Biochemist: The target is a bacterial head-tail adaptor protein: MDAFHAANDALFADPNLSEPAIWRSNSVGDVHVRVIRRQPDAEVAFGGSRALVPTVVIDVRRSEAPDVAEGDGFLFGPETFRVIGEPTGDALDLIWTCEAVRV

The starting design is a 90-residue minibinder: RRFRRRRGDEEIVVYADANEEVEFLVRLIMRYGNLPRDPVLIFRSLFRTLREHREEFGLDPDESIVVEIRRGGRRYRFWFDENGEFRYRQ

Here is the predicted structure of the unmutated complex.
């Protein structure tokens, strides 16, 4: 494990930055993970219609959710989000970044 | 060196020495520095992580990193002092 791995783990362990969630995987079931929930980039606009459903971006460590995919769920207590589109990786292969909508 | 990211009415500016390790840290600050929480709490956590992994990030005790944030009409500045302790001003 290299230095960037260790620092990344510390970020996901920090309660000021991350929060607990359940990754509801269509392949392996429910897994407890820690995620960082952030706002989507504001520069993306969809056609003439505005989405009425809130969207978020969810970062989760690949070590905790290696197979996260479109259609999977992330649960935060009573809130449930569904991954839309393909998760994207980071340059160091430490994080999956998932766009999700509240369901 | 100066790194800047603007998103709507929010802006993050980082002043730091330019090297590969520092650029990784700047990327983390740009990625998580605008989370929808109190900026002081966010940056206390980010700077603590940087300090705890200082050798791994290539930060020399003498090197400086200064972050300025503008959010909602408020301005914040965050830095390590000469003893490596987190400091801030609003």
């Amino acid at each position: 494990m290299d230095a960037f791995h260790a620092a990344n783990d510390a970020l996901f362990a920090d309660p000021n930055l991350s929060e607990p969630a359940i990754w509801r995987s269509n392949s392996v079931g429910d897994v407890h993970v820690r995620v960082i929930r952030r706002q989507p980039d504001a520069e993306v606009a969809f056609g003439g219609s505005r989405a009425l459903v809130p969207t978020v971006v969810i970062d989760v460590r690949r070590s905790e959710a290696p197979d996260v995919a479109e259609g999977d769920g992330f649960l935060f207590g009573p809130e449930t989000f569904r991954v839309i589109g393909e998760p994207t990786g980071d340059a160091l292969d430490l994080i999956w970044t998932c766009e999700a909508v509240r369901v | 060196r100066r790194f800047r990211r603007r998103r709507g009415d929010e802006e993050i500016v980082v002043y730091a020495d330019a090297n590969e390790e520092v650029e990784f840290l700047v990327r983390l600050i740009m990625r998580y520095g605008n989370l929808p929480r109190d900026p002081v709490l966010i940056f206390r956590s980010l700077f603590r992580t940087l300090r705890e992994h200082r050798e791994e990030f290539g930060l020399d005790p003498d090197e400086s990193i200064v972050v300025e944030i503008r959010r909602g009409g408020r301005r914040y500045r965050f830095w390590f002092d000469e003893n490596g302790e987190f400091r801030y001003r609003q």

How does it sit?

Structural biologist: Two helices and their connecting loop cover the target's F4, A7, L11, L17 and I36, while binder arginines pair with its D14 and D41. Every structure and every verdict on binding here comes from computation, not measurement.

Biochemist: What does S45W do?

Structural biologist: S45, in the binder's second helix, hydrogen-bonds to target D14 and N16 and rests against L17. Tryptophan is predicted to impair binding severely. No reliable pose emerges; the ring probably cannot fit or replace those bonds.

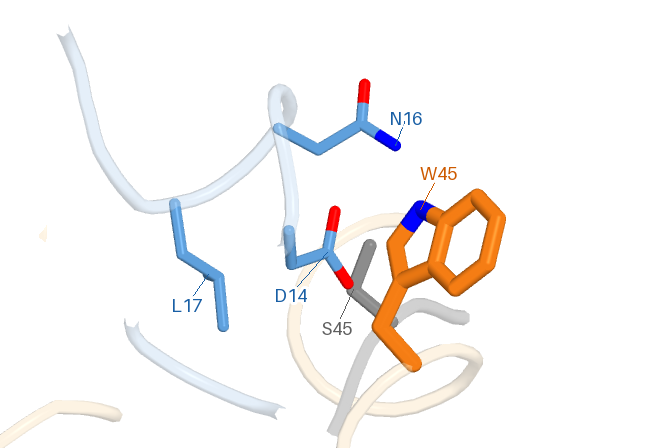
S45W, with the old side chain gray, the new one orange, and target D14, N16 and L17 blue. These views use one predicted model apiece and draw its polar contacts as dashes; the text goes by what most predictions agree on, which may be fewer bonds.

Biochemist: And R31E?

Structural biologist: In the first helix, R31 lies against target R38, another positive charge. The reversal is predicted to impair binding. Glutamate forms a salt bridge with R38, so the contacts don't explain the loss.

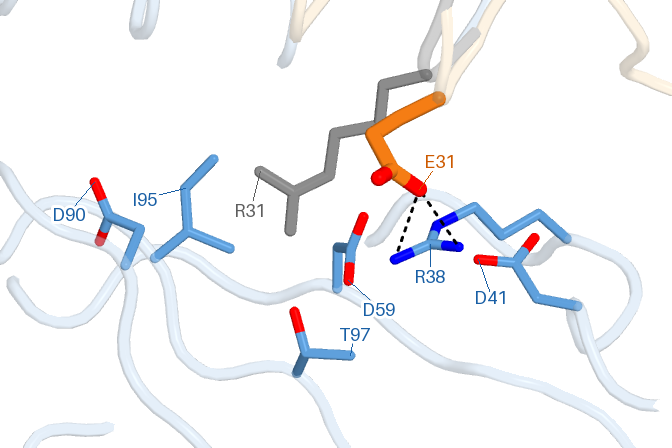
R31E near target R38 and D59.

Biochemist: What about L28I, Y32V and E56V together?

Structural biologist: L28 touches target L11, and E56 target A3. Y32 lies against target I36 and R38 and hydrogen-bonds to D59. This candidate is predicted to impair binding. Positions 28 and 56 keep their partners, but V32 loses contact, making the missing tyrosine the likeliest cause.

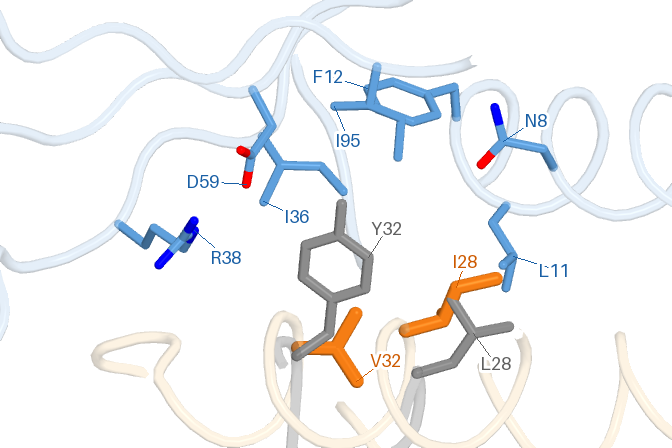
Y32V and L28I with target L11, I36, R38 and D59.

Biochemist: How does L35A fare?

Structural biologist: This loop leucine nestles among target L17, I36 and R38. Trimming it is predicted to impair binding greatly. The binder's placement becomes uncertain, perhaps because alanine leaves that hydrophobic space empty.

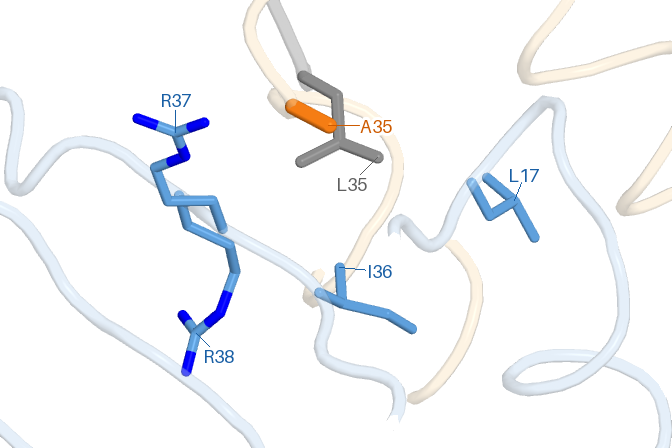
L35A beside target L17, I36 and R38.

Biochemist: And I12L, R51K and H53I?

Structural biologist: Of these, only H53 steadily touches the target, at A6 and A7. The trio is predicted to improve binding, and this becomes the working design. I53 contacts target A7, while L12 and K51 stay off the interface. Isoleucine may suit that nonpolar surface, though no mutation can be credited alone.

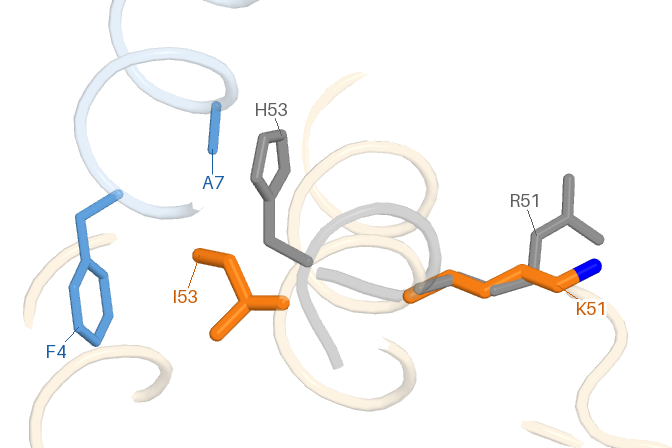
H53I and R51K near target F4 and A7, with the old binder overlaid on the new pose.

Biochemist: Suppose we add F24L, R37K and L41P?

Structural biologist: F24 sits against target F4 and L92; binder R37 and L41 only graze the area around target N16. Together they are predicted to impair binding sharply, leaving no trustworthy pose. Losing the aromatic ring or putting proline in a helix could each be responsible.

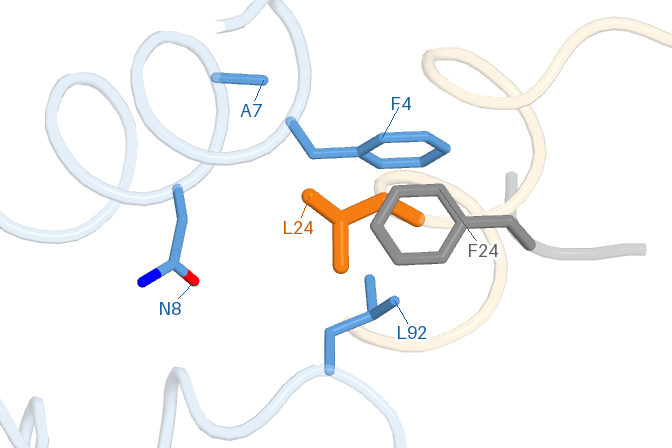
F24L beside target F4 and L92.

Biochemist: What of R7H, R31Q and R37L?

Structural biologist: R7 pairs with target D41 and hydrogen-bonds to P40's backbone, R31 adjoins target R38, and binder R37 is peripheral. The set is predicted to impair binding greatly. Q31 bonds to target D59, but H7 loses the salt bridge, and binder L35 and I42 leave target L17. Those losses plausibly outweigh the gain.

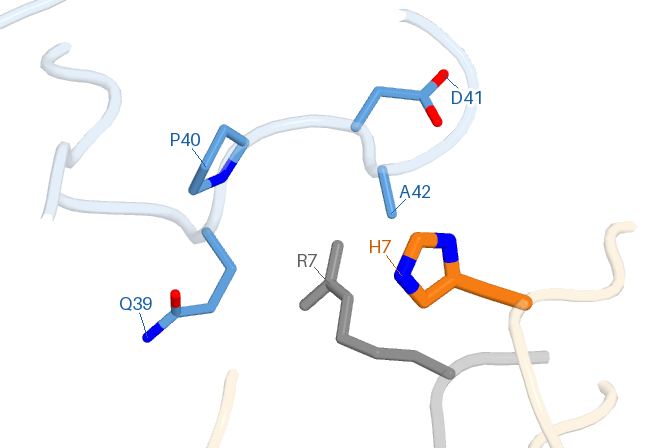
R7H near target P40 and D41.

Biochemist: And L35F?

Structural biologist: Enlarging the leucine between target L17, I36 and R38 is predicted to impair binding severely. Phenylalanine keeps those partners, but F24 loses target L92 and T49 loses target A7. The ring may nudge the helices out of place.

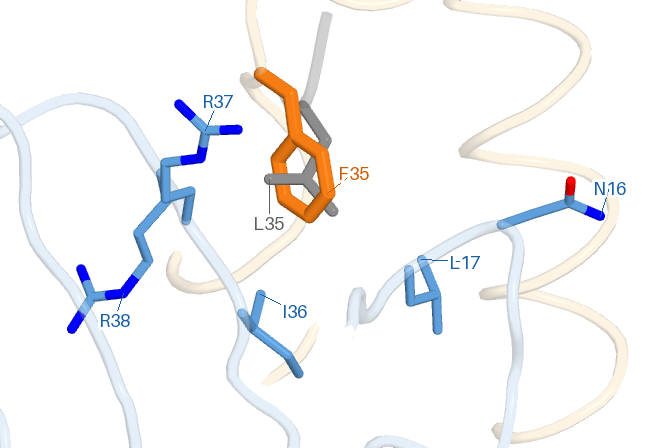
L35F among target L17, I36 and R38.

Biochemist: How about L35K, R37K and S64E?

Structural biologist: L35 fills that same hollow, binder R37 skims the target, and S64 makes no lasting contact. This combination is predicted to impair binding. K35 keeps target L17 and bonds to the backbone of target R37, but gives up I36 and R38, probably a poor trade.

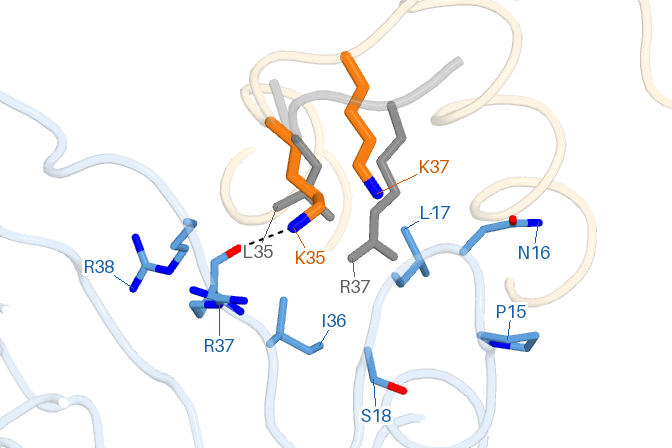
L35K and R37K with target N16, L17, I36, R37 and R38.

Biochemist: What happens with I42K?

Structural biologist: I42, in the second helix, leans on target L17. Lysine is predicted to impair binding. It hardly meets L17, and a charge likely suits that hydrophobic neighbor poorly.

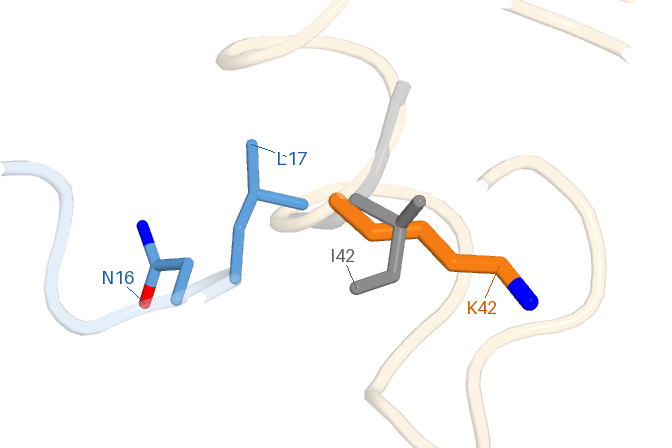
I42K beside target N16 and L17.

Biochemist: And L28W, R31K and R37N?

Structural biologist: L28 meets target L11, R31 meets target R38, and binder R37 sits at the rim. These mutations are predicted to impair binding heavily. No dependable pose results; crowding by tryptophan is one possibility, but its effect isn't isolated.

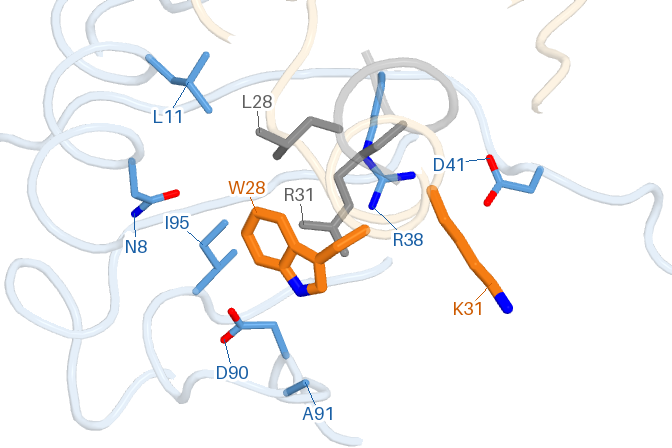
R31K and L28W overlaid on the earlier pose, near target L11 and R38.

Biochemist: What does V67I do?

Structural biologist: V67, in the third strand, has no stable target contact. The mutation is predicted to impair binding. I67 also stays clear, while E20 gains target F4 and L35 loses target L17. Any effect seems indirect.

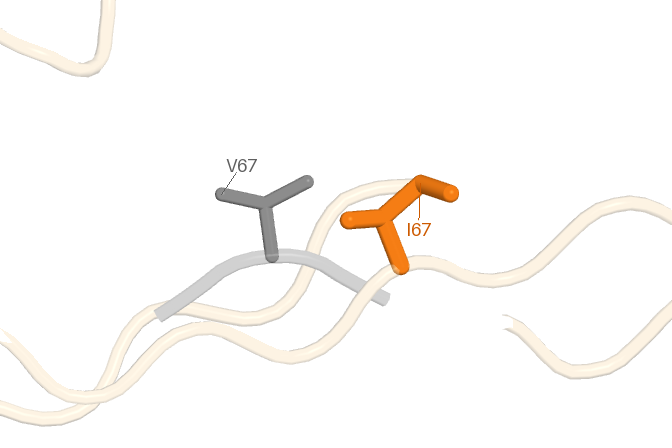
V67I, with no target residue close enough to draw.

Biochemist: And R7Y, L35Q and R48N?

Structural biologist: R7 and R48 form salt bridges with target D41 and D14 respectively, and L35 occupies its hollow. Replacing them is predicted to impair binding. Y7 touches target Q39, Q35 retains only target I36, and both bridges vanish, which new contacts elsewhere apparently cannot offset.

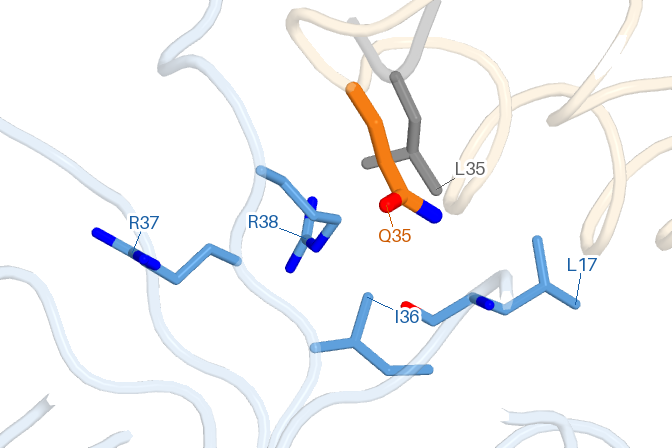
L35Q near target L17, I36 and R38.

Biochemist: How do R7W, R31Q and Y32W fare?

Structural biologist: R7 engages target P40 and D41, R31 target R38, and Y32 target L11, I36, R38 and D59. The candidate is predicted to impair binding greatly. W32 reaches target F12 and I95, and both it and Q31 bond to D59. However, neither rests on target R38, and W7 contacts D41 without a salt bridge; either loss might matter.

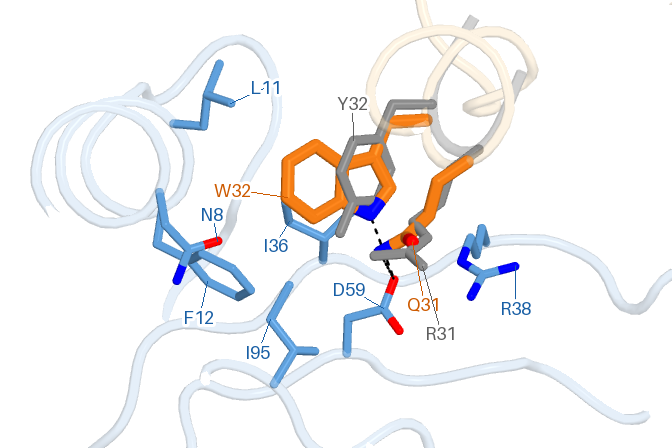
Y32W and R31Q with target F12, R38, D59 and I95.

Biochemist: What about L35N, R37G and E56S?

Structural biologist: L35 contacts target L17, I36 and R38, binder R37 brushes the edge, and E56 touches target A3. These changes are predicted to impair binding. S56 keeps A3, but G37 loses touch and polar N35 scarcely engages the hollow, probably the main cost.

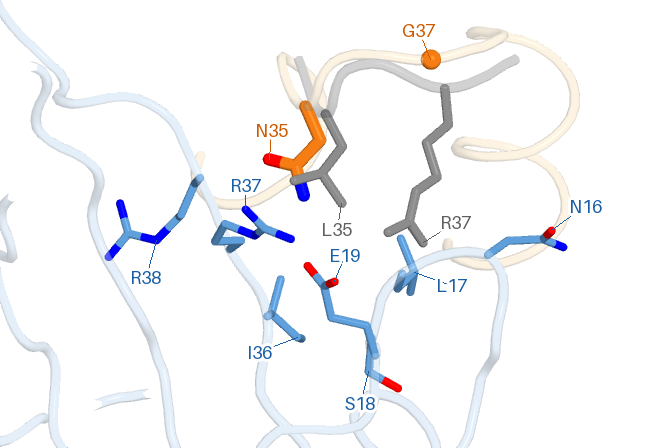
L35N and R37G near target L17, I36 and R38.

Biochemist: And L28R, T49I and I69Y?

Structural biologist: L28 touches target L11, T49 touches target A7 and L11, and I69 is off the interface. This candidate is predicted to improve binding and becomes the working design. R28 keeps L11, I49 covers target A10 and L11, and R31 gains bonds to target D59 and T97. Isoleucine may match that nonpolar helix better, but the contributions can't be separated.

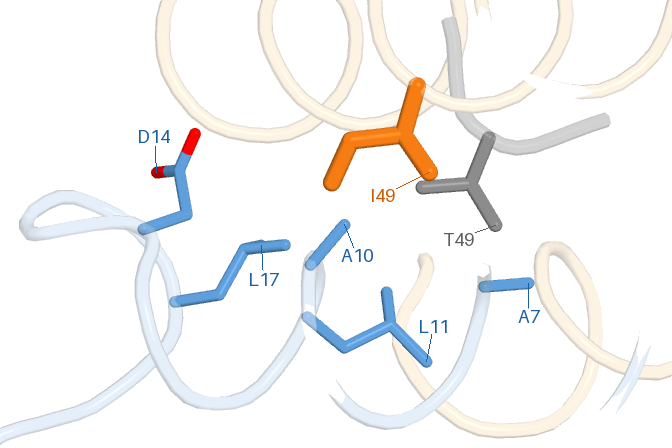
T49I beside target A7, A10 and L11.

Biochemist: What does S45A do there?

Structural biologist: The serine hydrogen-bonds to target D14 and N16. Removing its hydroxyl is predicted to impair binding severely, with no convincing pose. Since small and large replacements both fail, those bonds probably matter, beyond size alone.

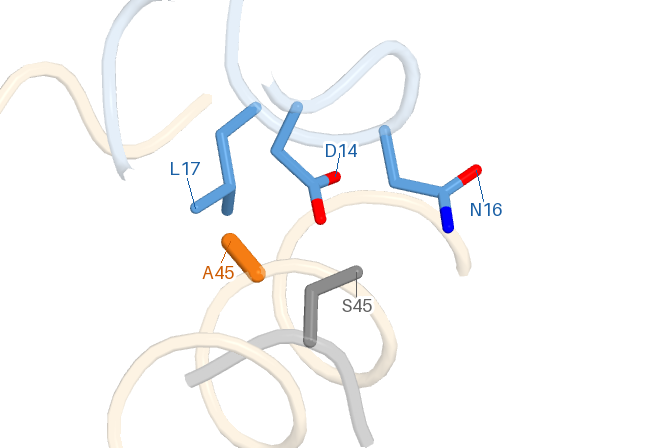
S45A overlaid on the earlier pose, near target D14, N16 and L17.

Biochemist: And Y32Q?

Structural biologist: Tyrosine spans target L11, I36 and R38 and bonds to D59. Glutamine is predicted to impair binding greatly. It holds no contact, the binder shifts, and R31 and L35 lose partners, suggesting that tyrosine anchors this region.

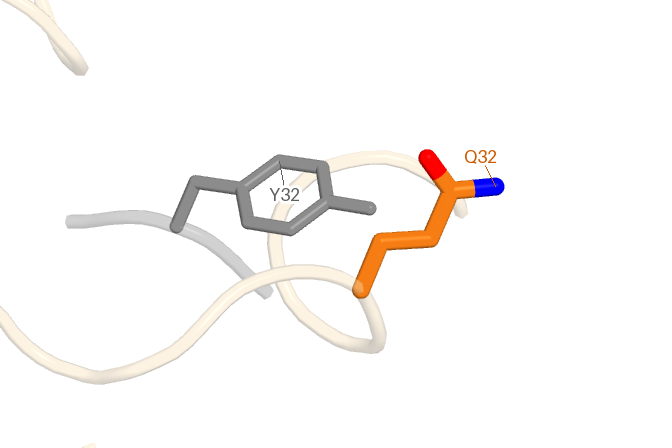
Y32Q, with the old binder overlaid on the new pose and no target residue close enough to draw.

Biochemist: How about I42V?

Structural biologist: I42 rests on target L17. Valine is predicted to improve binding and joins the working design. It keeps L17, while binder L25, R28 and I29 gain target F4, L92 and A7 respectively. R28 leaves target L11, and R31 leaves target D59 and T97. A smaller hydrophobic residue may let the first helix settle differently.

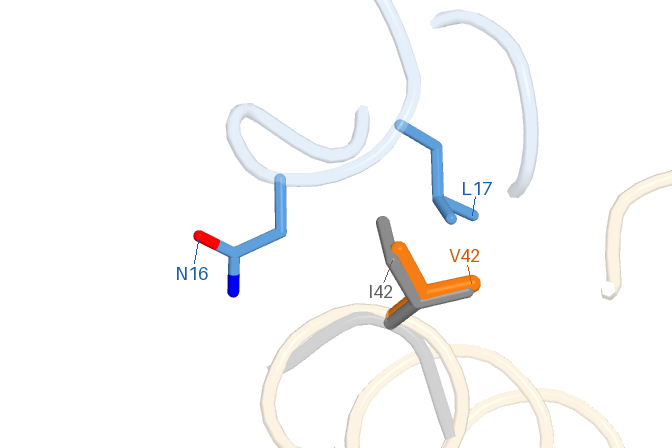
I42V beside target N16 and L17.

Biochemist: Which design comes out best?

Structural biologist: The one carrying I12L, L28R, I42V, T49I, R51K, H53I and I69Y. Together they are predicted to improve binding greatly over the start, with a confidently modelled interface: RRFRRRRGDEELVVYADANEEVEFLVRRIMRYGNLPRDPVLVFRSLFRILKEIREEFGLDPDESIVVEYRRGGRRYRFWFDENGEFRYRQ

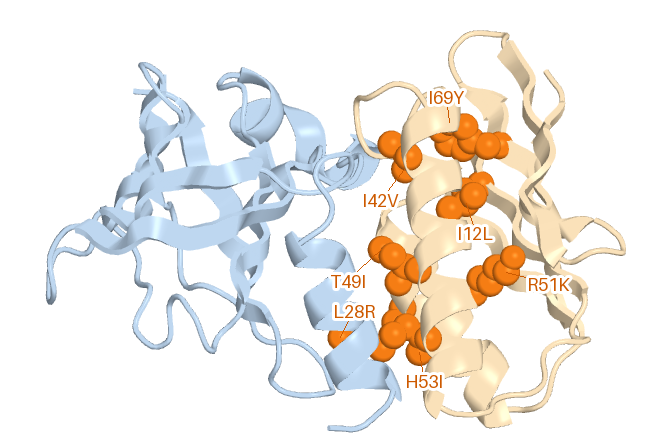
The final complex, with the target pale blue, the binder pale orange and mutated side chains as orange spheres.

Biochemist: So what does this target want from a binder?

Structural biologist: The predictions favor serine at 45 to hydrogen-bond with target D14 and N16, tyrosine at 32 to cover target I36 and R38 while reaching D59, and leucine at 35 between target L17 and I36. They prefer compact, hydrophobic valine at 42. Less certainly, since these positions changed only in groups, they favor isoleucines at 49 and 53 along the target's alanine-rich helix, phenylalanine at 24 against its F4, and arginines at 7 and 48 facing its aspartates.

They argue against shrinking, enlarging or adding polarity at 35, replacing S45 or Y32, and putting lysine at 42. They also disfavor glutamate at 31, however inviting the salt bridge looks.